The target is protein translation factor SUI1 homolog from Nitrososphaerota, possibly a single domain of it.

Target sequence: MIGGKIMDVCNKCGLPMDLCVCQELEKEDSRIIVRLEMRRFRKPTTIIEGLASKSTDVSEIAKKLKNTLACGGSGKGKLVILQGDHRDVLKAHLVNLGFSETSIEVQ

Starting nanobody, numbered sequentially rather than by an antibody scheme: QVQLQESGGGLVQPGGSLRLSCAASGSTDDILDMGWYRQAPGKQRELVAAITSWGSTDYADSVKGRFTISRDNAKNTVYLQMNSLKPEDTAVYYCTADDMFTDVEYWGQGTQVTVSS

Predicted complex (target, then binder):
Amino acid sequence: MIGGKIMDVCNKCGLPMDLCVCQELEKEDSRIIVRLEMRRFRKPTTIIEGLASKSTDVSEIAKKLKNTLACGGSGKGKLVILQGDHRDVLKAHLVNLGFSETSIEVQ
Amino acid sequence: QVQLQESGGGLVQPGGSLRLSCAASGSTDDILDMGWYRQAPGKQRELVAAITSWGSTDYADSVKGRFTISRDNAKNTVYLQMNSLKPEDTAVYYCTADDMFTDVEYWGQGTQVTVSS
């Protein structure tokens, strides 16, 4: 029982916001897939799927990866799109960005 | 939604030149690649040229060295400069664009190019 004060409560889990770990559990539970897609203009394109959450700034992730890999691309929604085939190096970069290695499947 | 509007088609003599333009409007922030296809009567539609938002280009073998694709990202417009035109280049030319994040393809209505004496 919280004594006498009104506290913000997470609407997903029902805990006070200072005890809520929904964002961290959601990130840990996310399955991230790194795959190659040949788009119709005969261009290899690396797709990173499963970056879903309101707390995950996919546009910032895309910006960091584009800068690190020196390639074109963008991020929106749950996806990051990168020009070229970057499957050999992306797991390490995603781990450096804070994602769990066990959540990442490179196909 | 994205709308594509072609212009610049017409009748030209063999050896002549035309420049096609395709302006994209609507929700254009999500467009990644743009390009041109063509379709002659009785033939399948074929890729002519493509360009990414980062400037990488690709061409059909039949047009390499004669056609040049370019792109003005600020205007959301792609151009096809067609030089040394041949009768076999006669076709309806379609502008097309890919949505960056989905499989949605956008197509223009087409513009006729006729190369004839």
């Amino acid at each position: 029982m919280i004594g006498g004060k009104i506290m913000d409560v997470c609407n997903k889990c029902g805990l006070p916001m200072d005890l809520c770990v929904c964002q961290e559990l959601e990130k840990e539970d996310s399955r991230i897939i790194v795959r190659l897609e040949m788009r119709r203009f005969r261009k290899p394109t690396t797709i990173i799927e499963g970056l879903a959450s309101k707390s995950t700034d996919v546009s910032e992730i895309a910006k960091k990866l584009k800068n690190t890999l020196a390639c074109g691309g963008s991020g929106k929604g749950k996806l990051v799109i990168l020009q070229g085939d970057h499957r050999d190096v992306l797991k390490a970069h995603l781990v450096n960005l804070g994602f769990s290695e066990t959540s990442i499947e490179v196909q | 939604q994205v709308q594509l509007q072609e212009s610049g088609g017409g009748l030209v003599q063999p050896g002549g030149s035309l420049r096609l333009s395709c302006a994209a409007s609507g929700s254009t922030d999500d467009i990644l690649d743009m390009g041109w296809y063509r379709q002659a009567p009785g033939k399948q539609r074929e890729l002519v040229a493509a360009i990414t938002s980062w400037g990488s280009t690709d061409y059909a073998d039949s047009v390499k060295g004669r056609f040049t694709i370019s792109r003005d990202n600020a205007k959301n417009t792609v151009y096809l400069q067609m030089n040394s035109l041949k009768p076999e280049d006669t076709a309806v030319y379609y502008c097309t664009a890919d949505d960056m994040f989905t499989d949605v393809e956008y197509w223009g209505q087409g513009t006729q190019v006729t190369v004839s004496s």

All structures and binding outcomes here are computed, not measured.

## Step 1: Ser56Thr

The Ser56Thr variant is predicted to bind about as well as the baseline, the best design so far. In CDR2, serine only grazes target Lys43, whereas threonine hydrogen-bonds to target Gln83. The new bond brings no evident gain, and serine stays.

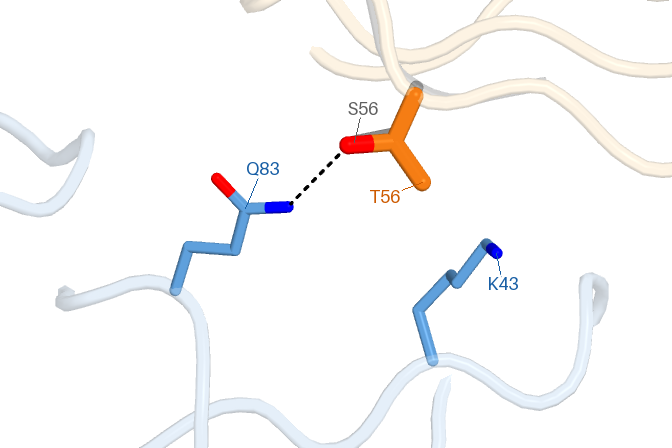
Ser56Thr near target Lys43 and Gln83, with the old side chain gray, the new one orange and target residues blue. Each close-up shows one of several predicted models, with close polar atoms joined by dashes; a bond that most other predictions lack is treated as absent in the text.

## Step 2: Thr96Ser

Applied to the baseline, Thr96Ser is modelled as binding-neutral. This CDR3 residue keeps its hydrogen bond to target Arg40 but, lacking the methyl group, stops packing against Arg40 and Phe41. That packing seems to contribute little. Threonine is retained.

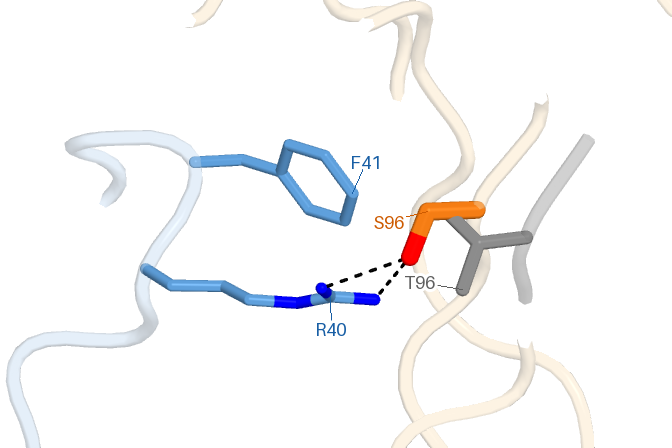
Thr96Ser beside target Arg40 and Phe41.

## Step 3: Asp33Glu/Trp54Phe

Predicted affinity for Asp33Glu/Trp54Phe is essentially unaltered. In the baseline, Asp33 of CDR1 rests against target Phe41, and Trp54 of CDR2 against target Gly72. The pair lengthens an acid and shrinks an aromatic ring, but no reliable pose shows the effect of either. Neither is adopted.

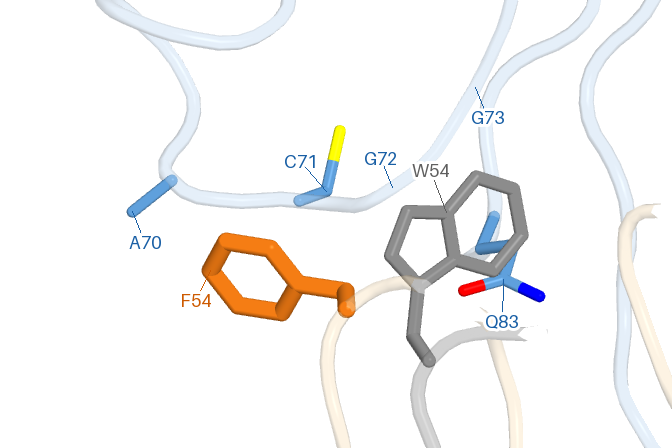
Trp54Phe with target Ala70, Cys71, Gly72, Gly73 and Gln83.

## Step 4: Asp33Trp/Gly35Leu

The Asp33Trp/Gly35Leu variant is predicted to bind more weakly than the baseline. Both CDR1 positions border target Phe41, Asp33 closely and Gly35 marginally. Two bulky replacements may crowd that ring, although the variant's pose is too uncertain to tell. The pair is dropped.

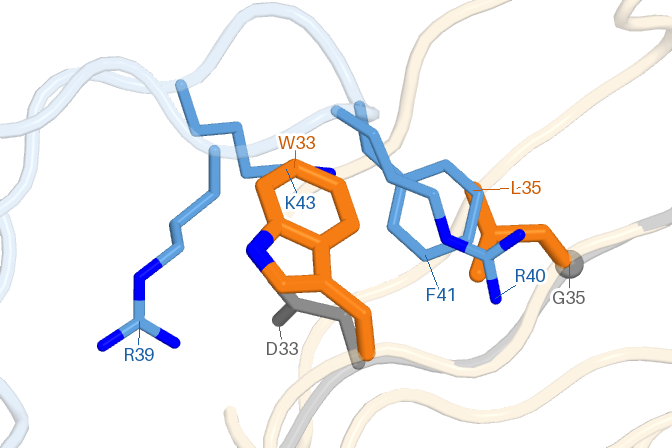
Asp33Trp/Gly35Leu laid onto the earlier pose, near target Arg39, Arg40, Phe41 and Lys43.

## Step 5: Asp30Asn/Thr52Ser

In the model, Asp30Asn/Thr52Ser is binding-neutral. The pair removes the charge with which CDR1 Asp30 bridges to target Lys76, and trims CDR2 Thr52, which lies against target Lys43. With no dependable pose, the tolerance is unexplained. The baseline stands.

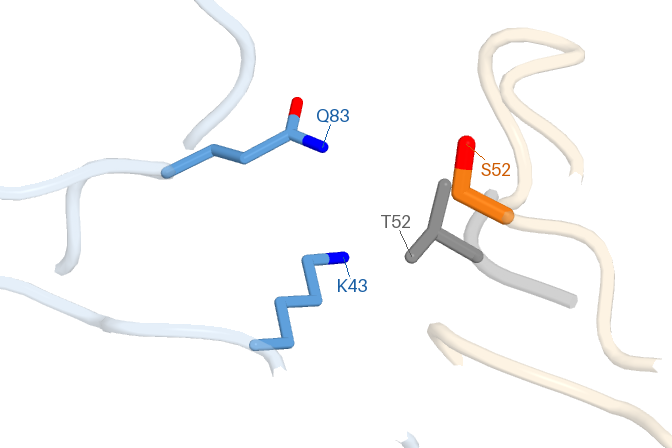
Thr52Ser near target Lys43 and Gln83.

## Step 6: Asp33Glu

Predicted affinity for Asp33Glu alone is improved. Aspartate lies against target Phe41, whereas glutamate packs along target Arg40 and forms a salt bridge with it. The extra methylene plausibly brings the carboxylate within reach of a positive partner.

The pose also shifts. Binder Leu32 gains contact with target Ser74, framework Leu47 meets target Arg40, and binder Trp54 hydrogen-bonds to target Gln83, while binder Thr52 and Thr96 lose packing. This variant becomes the baseline.

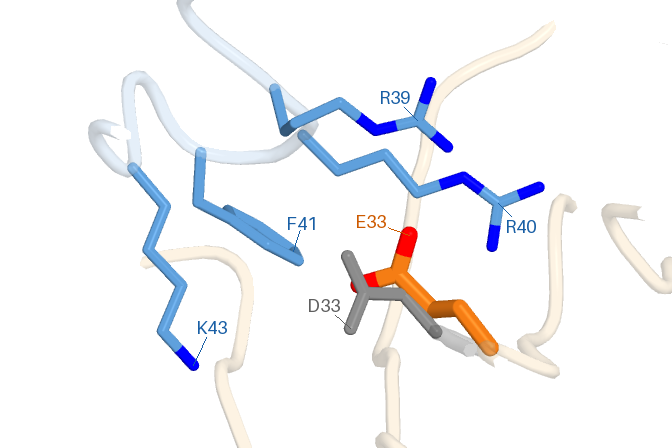
Asp33Glu among target Arg39, Arg40, Phe41 and Lys43.

## Step 7: Trp54Phe/Asp58Asn

The Trp54Phe/Asp58Asn variant is predicted to be a far weaker binder. In the baseline's CDR2, Trp54 covers target Gly72, Gly73 and Gln83, while Asp58 touches target Phe41 and bridges to target Lys43. Phenylalanine cannot donate the hydrogen bond to Gln83, and asparagine has no charge to offer Lys43. No trustworthy pose emerges, and either loss could be responsible. Both are discarded.

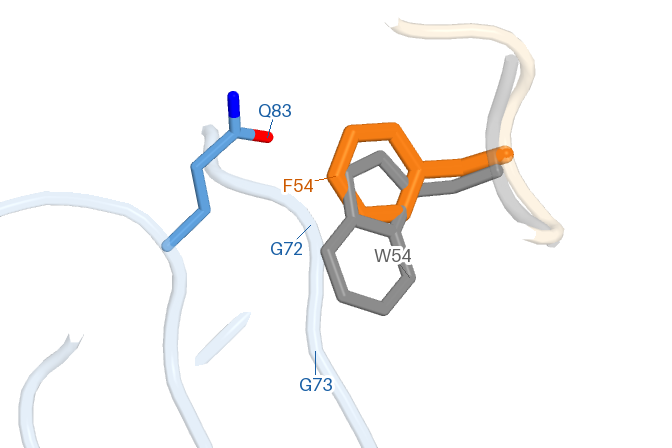
Trp54Phe laid onto the earlier pose, with target Gly72, Gly73 and Gln83.

## Step 8: Asp58Asn/Phe101Leu

Applied to the baseline, Asp58Asn/Phe101Leu strongly disfavors modelled binding. Position 58 again loses its charge. In CDR3, Phe101 spreads across target Ser74, Gly75, Lys76, Leu79 and Ile81, a patch that the smaller leucine may cover poorly. The pose is unresolved and the two effects are inseparable. Neither substitution is kept.

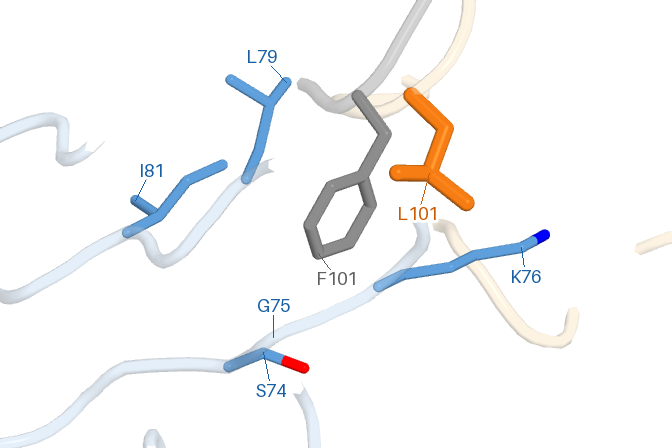
Phe101Leu laid onto the earlier pose, facing target Ser74, Gly75, Lys76, Leu79 and Ile81.

## Step 9: Asp58Leu

Predicted affinity for Asp58Leu is compromised. Leucine still touches target Phe41 and now meets target Arg42, but the salt bridge to target Lys43 is gone. As the pose shifts, binder Glu33 abandons its bridge to target Arg40 and returns to Phe41. New packing by binder Tyr37 and Thr96 apparently cannot replace two ion pairs. Asp58 remains.

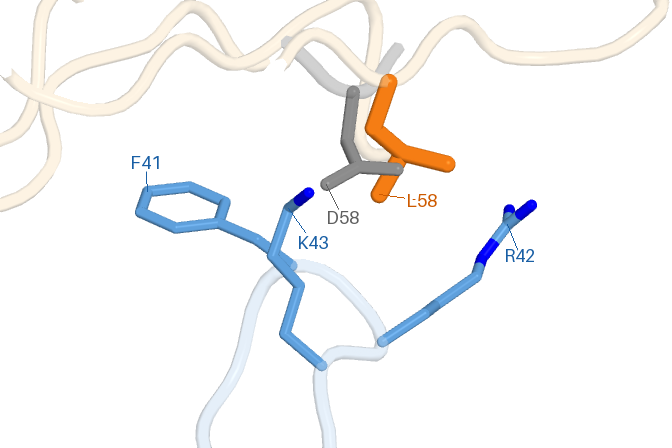
Asp58Leu near target Phe41, Arg42 and Lys43.

## Step 10: Tyr59Ala

The Tyr59Ala variant is predicted to bind more strongly than the baseline. Tyrosine and alanine alike make only glancing contact with target Phe41 from this CDR2 position, so the contacts do not explain the gain. Ala59 joins Glu33 in the baseline.

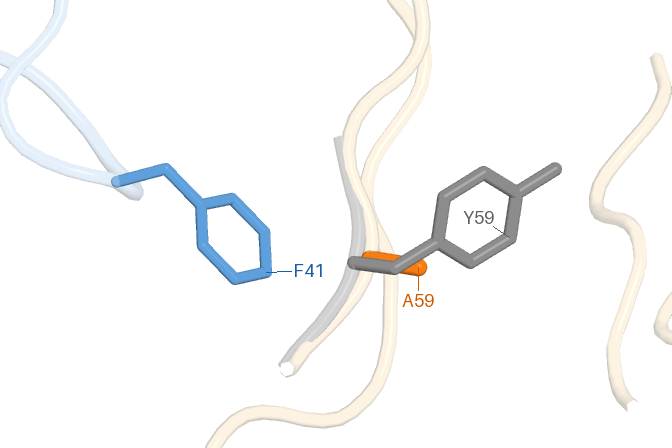
Tyr59Ala near target Phe41.

## Step 11: Ser56Thr/Asp58Asn

Ser56Thr/Asp58Asn sharply disfavors predicted binding. Binder Ser56 now hydrogen-bonds to target Gln83, and Asp58 still pairs with target Lys43, but the variant cannot be placed with confidence. Threonine keeps a hydroxyl and was tolerated in the starting design, whereas every variant lacking the acid at 58 has fared worse. Suspicion therefore falls on asparagine, though it is never tested alone. The baseline is unchanged.

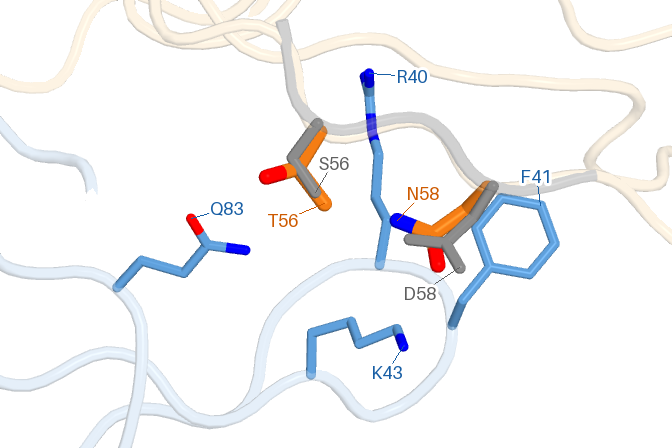
Ser56Thr/Asp58Asn laid onto the earlier pose, with target Arg40, Phe41, Lys43 and Gln83.

## Step 12: Asp98Gly

Computed affinity for Asp98Gly is reduced. From CDR3, Asp98 forms salt bridges with both target Arg39 and Arg40, while glycine scarcely reaches Arg40. Binder Asp30 also loses its bridge to target Lys76. Added packing by binder Trp54 on target Ser74 and Ile81 does not appear to compensate, and aspartate stays.

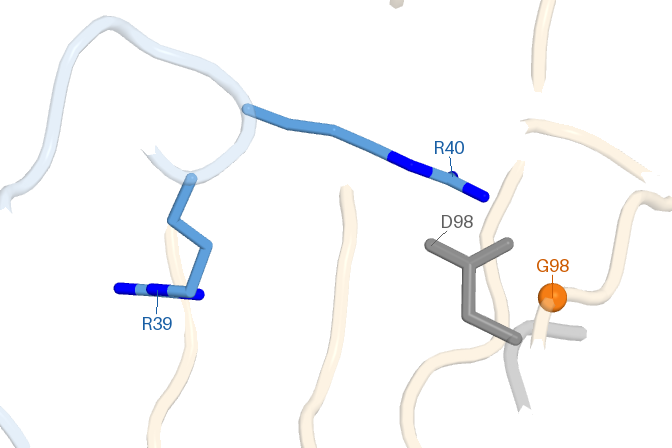
Asp98Gly beside target Arg39 and Arg40.

## Step 13: Asp98Trp

The Asp98Trp variant is a weaker binder in the model. Tryptophan lies against target Arg39, and binder Met100 gains contact with target Ile47, but both salt bridges from position 98 vanish and binder Leu32 leaves target Ser74. A large ring seems a poor exchange for a charge beside two arginines. The substitution is set aside.

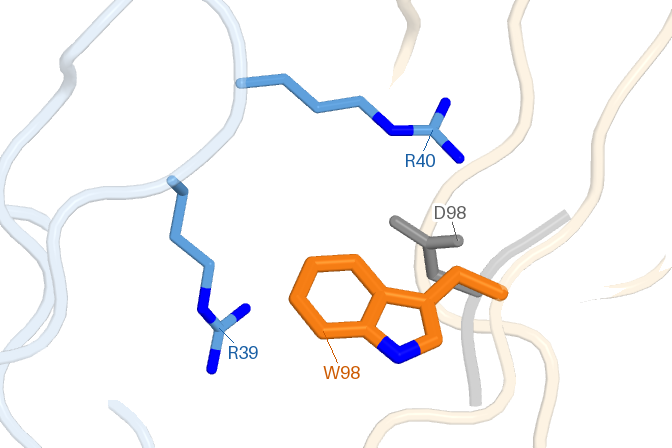
Asp98Trp beside target Arg39 and Arg40.

## Step 14: Ser53Val/Thr96Tyr

Applied to the baseline, Ser53Val/Thr96Tyr favors predicted binding. Position 53 in CDR2 has no lasting target contact as either residue. Tyr96 preserves threonine's hydrogen bond to target Arg40 and adds packing against it, as suits an aromatic ring beside arginine. Framework Tyr37 gains a hydrogen bond to Arg40 too, while binder Glu33 loses its packing there but keeps its salt bridge.

The contacts point toward Tyr96, but neither substitution is tested alone, so the gain belongs to the pair. Both enter the baseline.

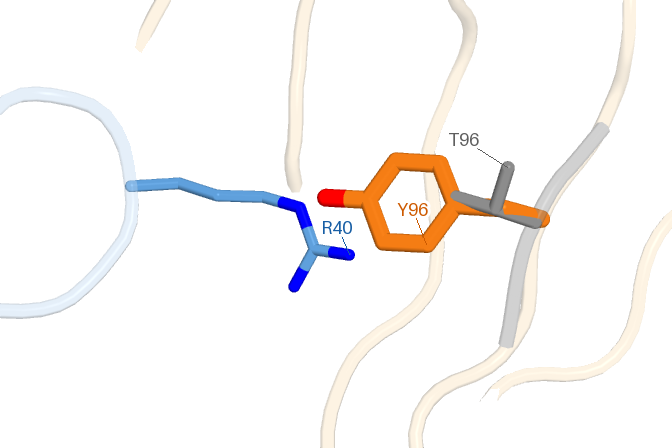
Thr96Tyr beside target Arg40.

## Step 15: Asp98Ser

Predicted affinity for Asp98Ser is severely compromised. Serine only brushes target Arg39 and Arg40, where aspartate bridges both, and binder Leu32 again leaves target Ser74. Tiny, aromatic and polar replacements have all lost ground, suggesting that the negative charge is what matters. Asp98 is retained.

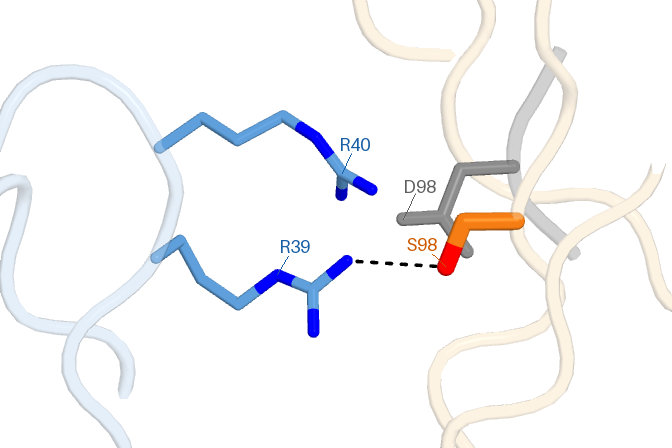
Asp98Ser beside target Arg39 and Arg40.

## Step 16: Trp54Phe

The Trp54Phe variant is predicted to bind far more weakly than the baseline. Tryptophan covers target Gly72 and Gly73 and hydrogen-bonds to Gln83, whereas phenylalanine moves to target Ser74 and Ile81. Binder Asp30 loses its bridge to target Lys76, which instead forms backbone hydrogen bonds with binder Asp29 and Ile31.

The indole's breadth and NH group probably both help to seat the loop. Their loss may also have masked the benefit of Glu33 in step 3. Trp54 stays.

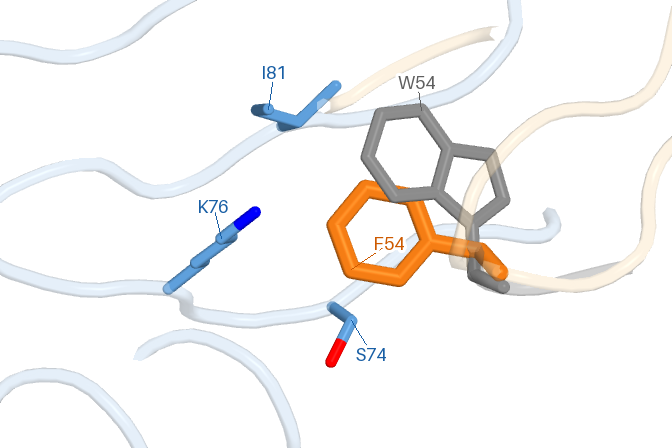
Trp54Phe with the old binder laid onto the new pose, near target Ser74, Lys76 and Ile81.

## The final design

The best design is that of step 14, carrying Asp33Glu/Ser53Val/Tyr59Ala/Thr96Tyr. It is predicted to bind far better than the starting nanobody, with moderate confidence in the modelled interface.

Final sequence: QVQLQESGGGLVQPGGSLRLSCAASGSTDDILEMGWYRQAPGKQRELVAAITVWGSTDAADSVKGRFTISRDNAKNTVYLQMNSLKPEDTAVYYCYADDMFTDVEYWGQGTQVTVSS

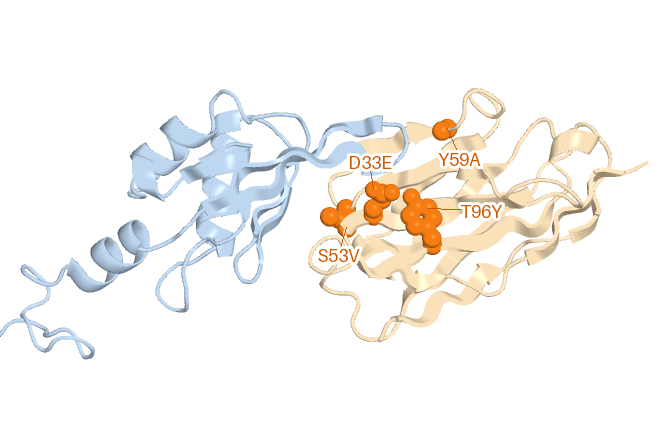
The final complex, with the target pale blue, the binder pale orange and side chains that differ from the start as orange spheres.

## What the target wants

The predictions favor acids placed to meet the target's basic residues. Binder Asp98 pairs with target Arg39 and Arg40, Glu33 with Arg40, and Asp58 with Lys43. Reach matters as well as charge, since glutamate outperforms aspartate at 33. Target Arg40 is the hub, also engaging binder Tyr37, Tyr96 and Glu105. Binder Asp30 bridges to target Lys76 but may be less essential, as an early variant tolerated its loss.

Elsewhere the models favor broad aromatic contact, with binder Trp54 over target Gly72, Gly73 and Gln83. Binder Phe101 covers the patch around target Leu79 and Ile81, and binder Leu47 and Ala50 flank target Phe41, although none of these three is varied alone. Ala59 and the Val53/Tyr96 pair are worth keeping.

The predictions argue against removing the charge at binder positions 58 or 98, reducing Trp54 to phenylalanine, or adding bulk at 33 and 35 together.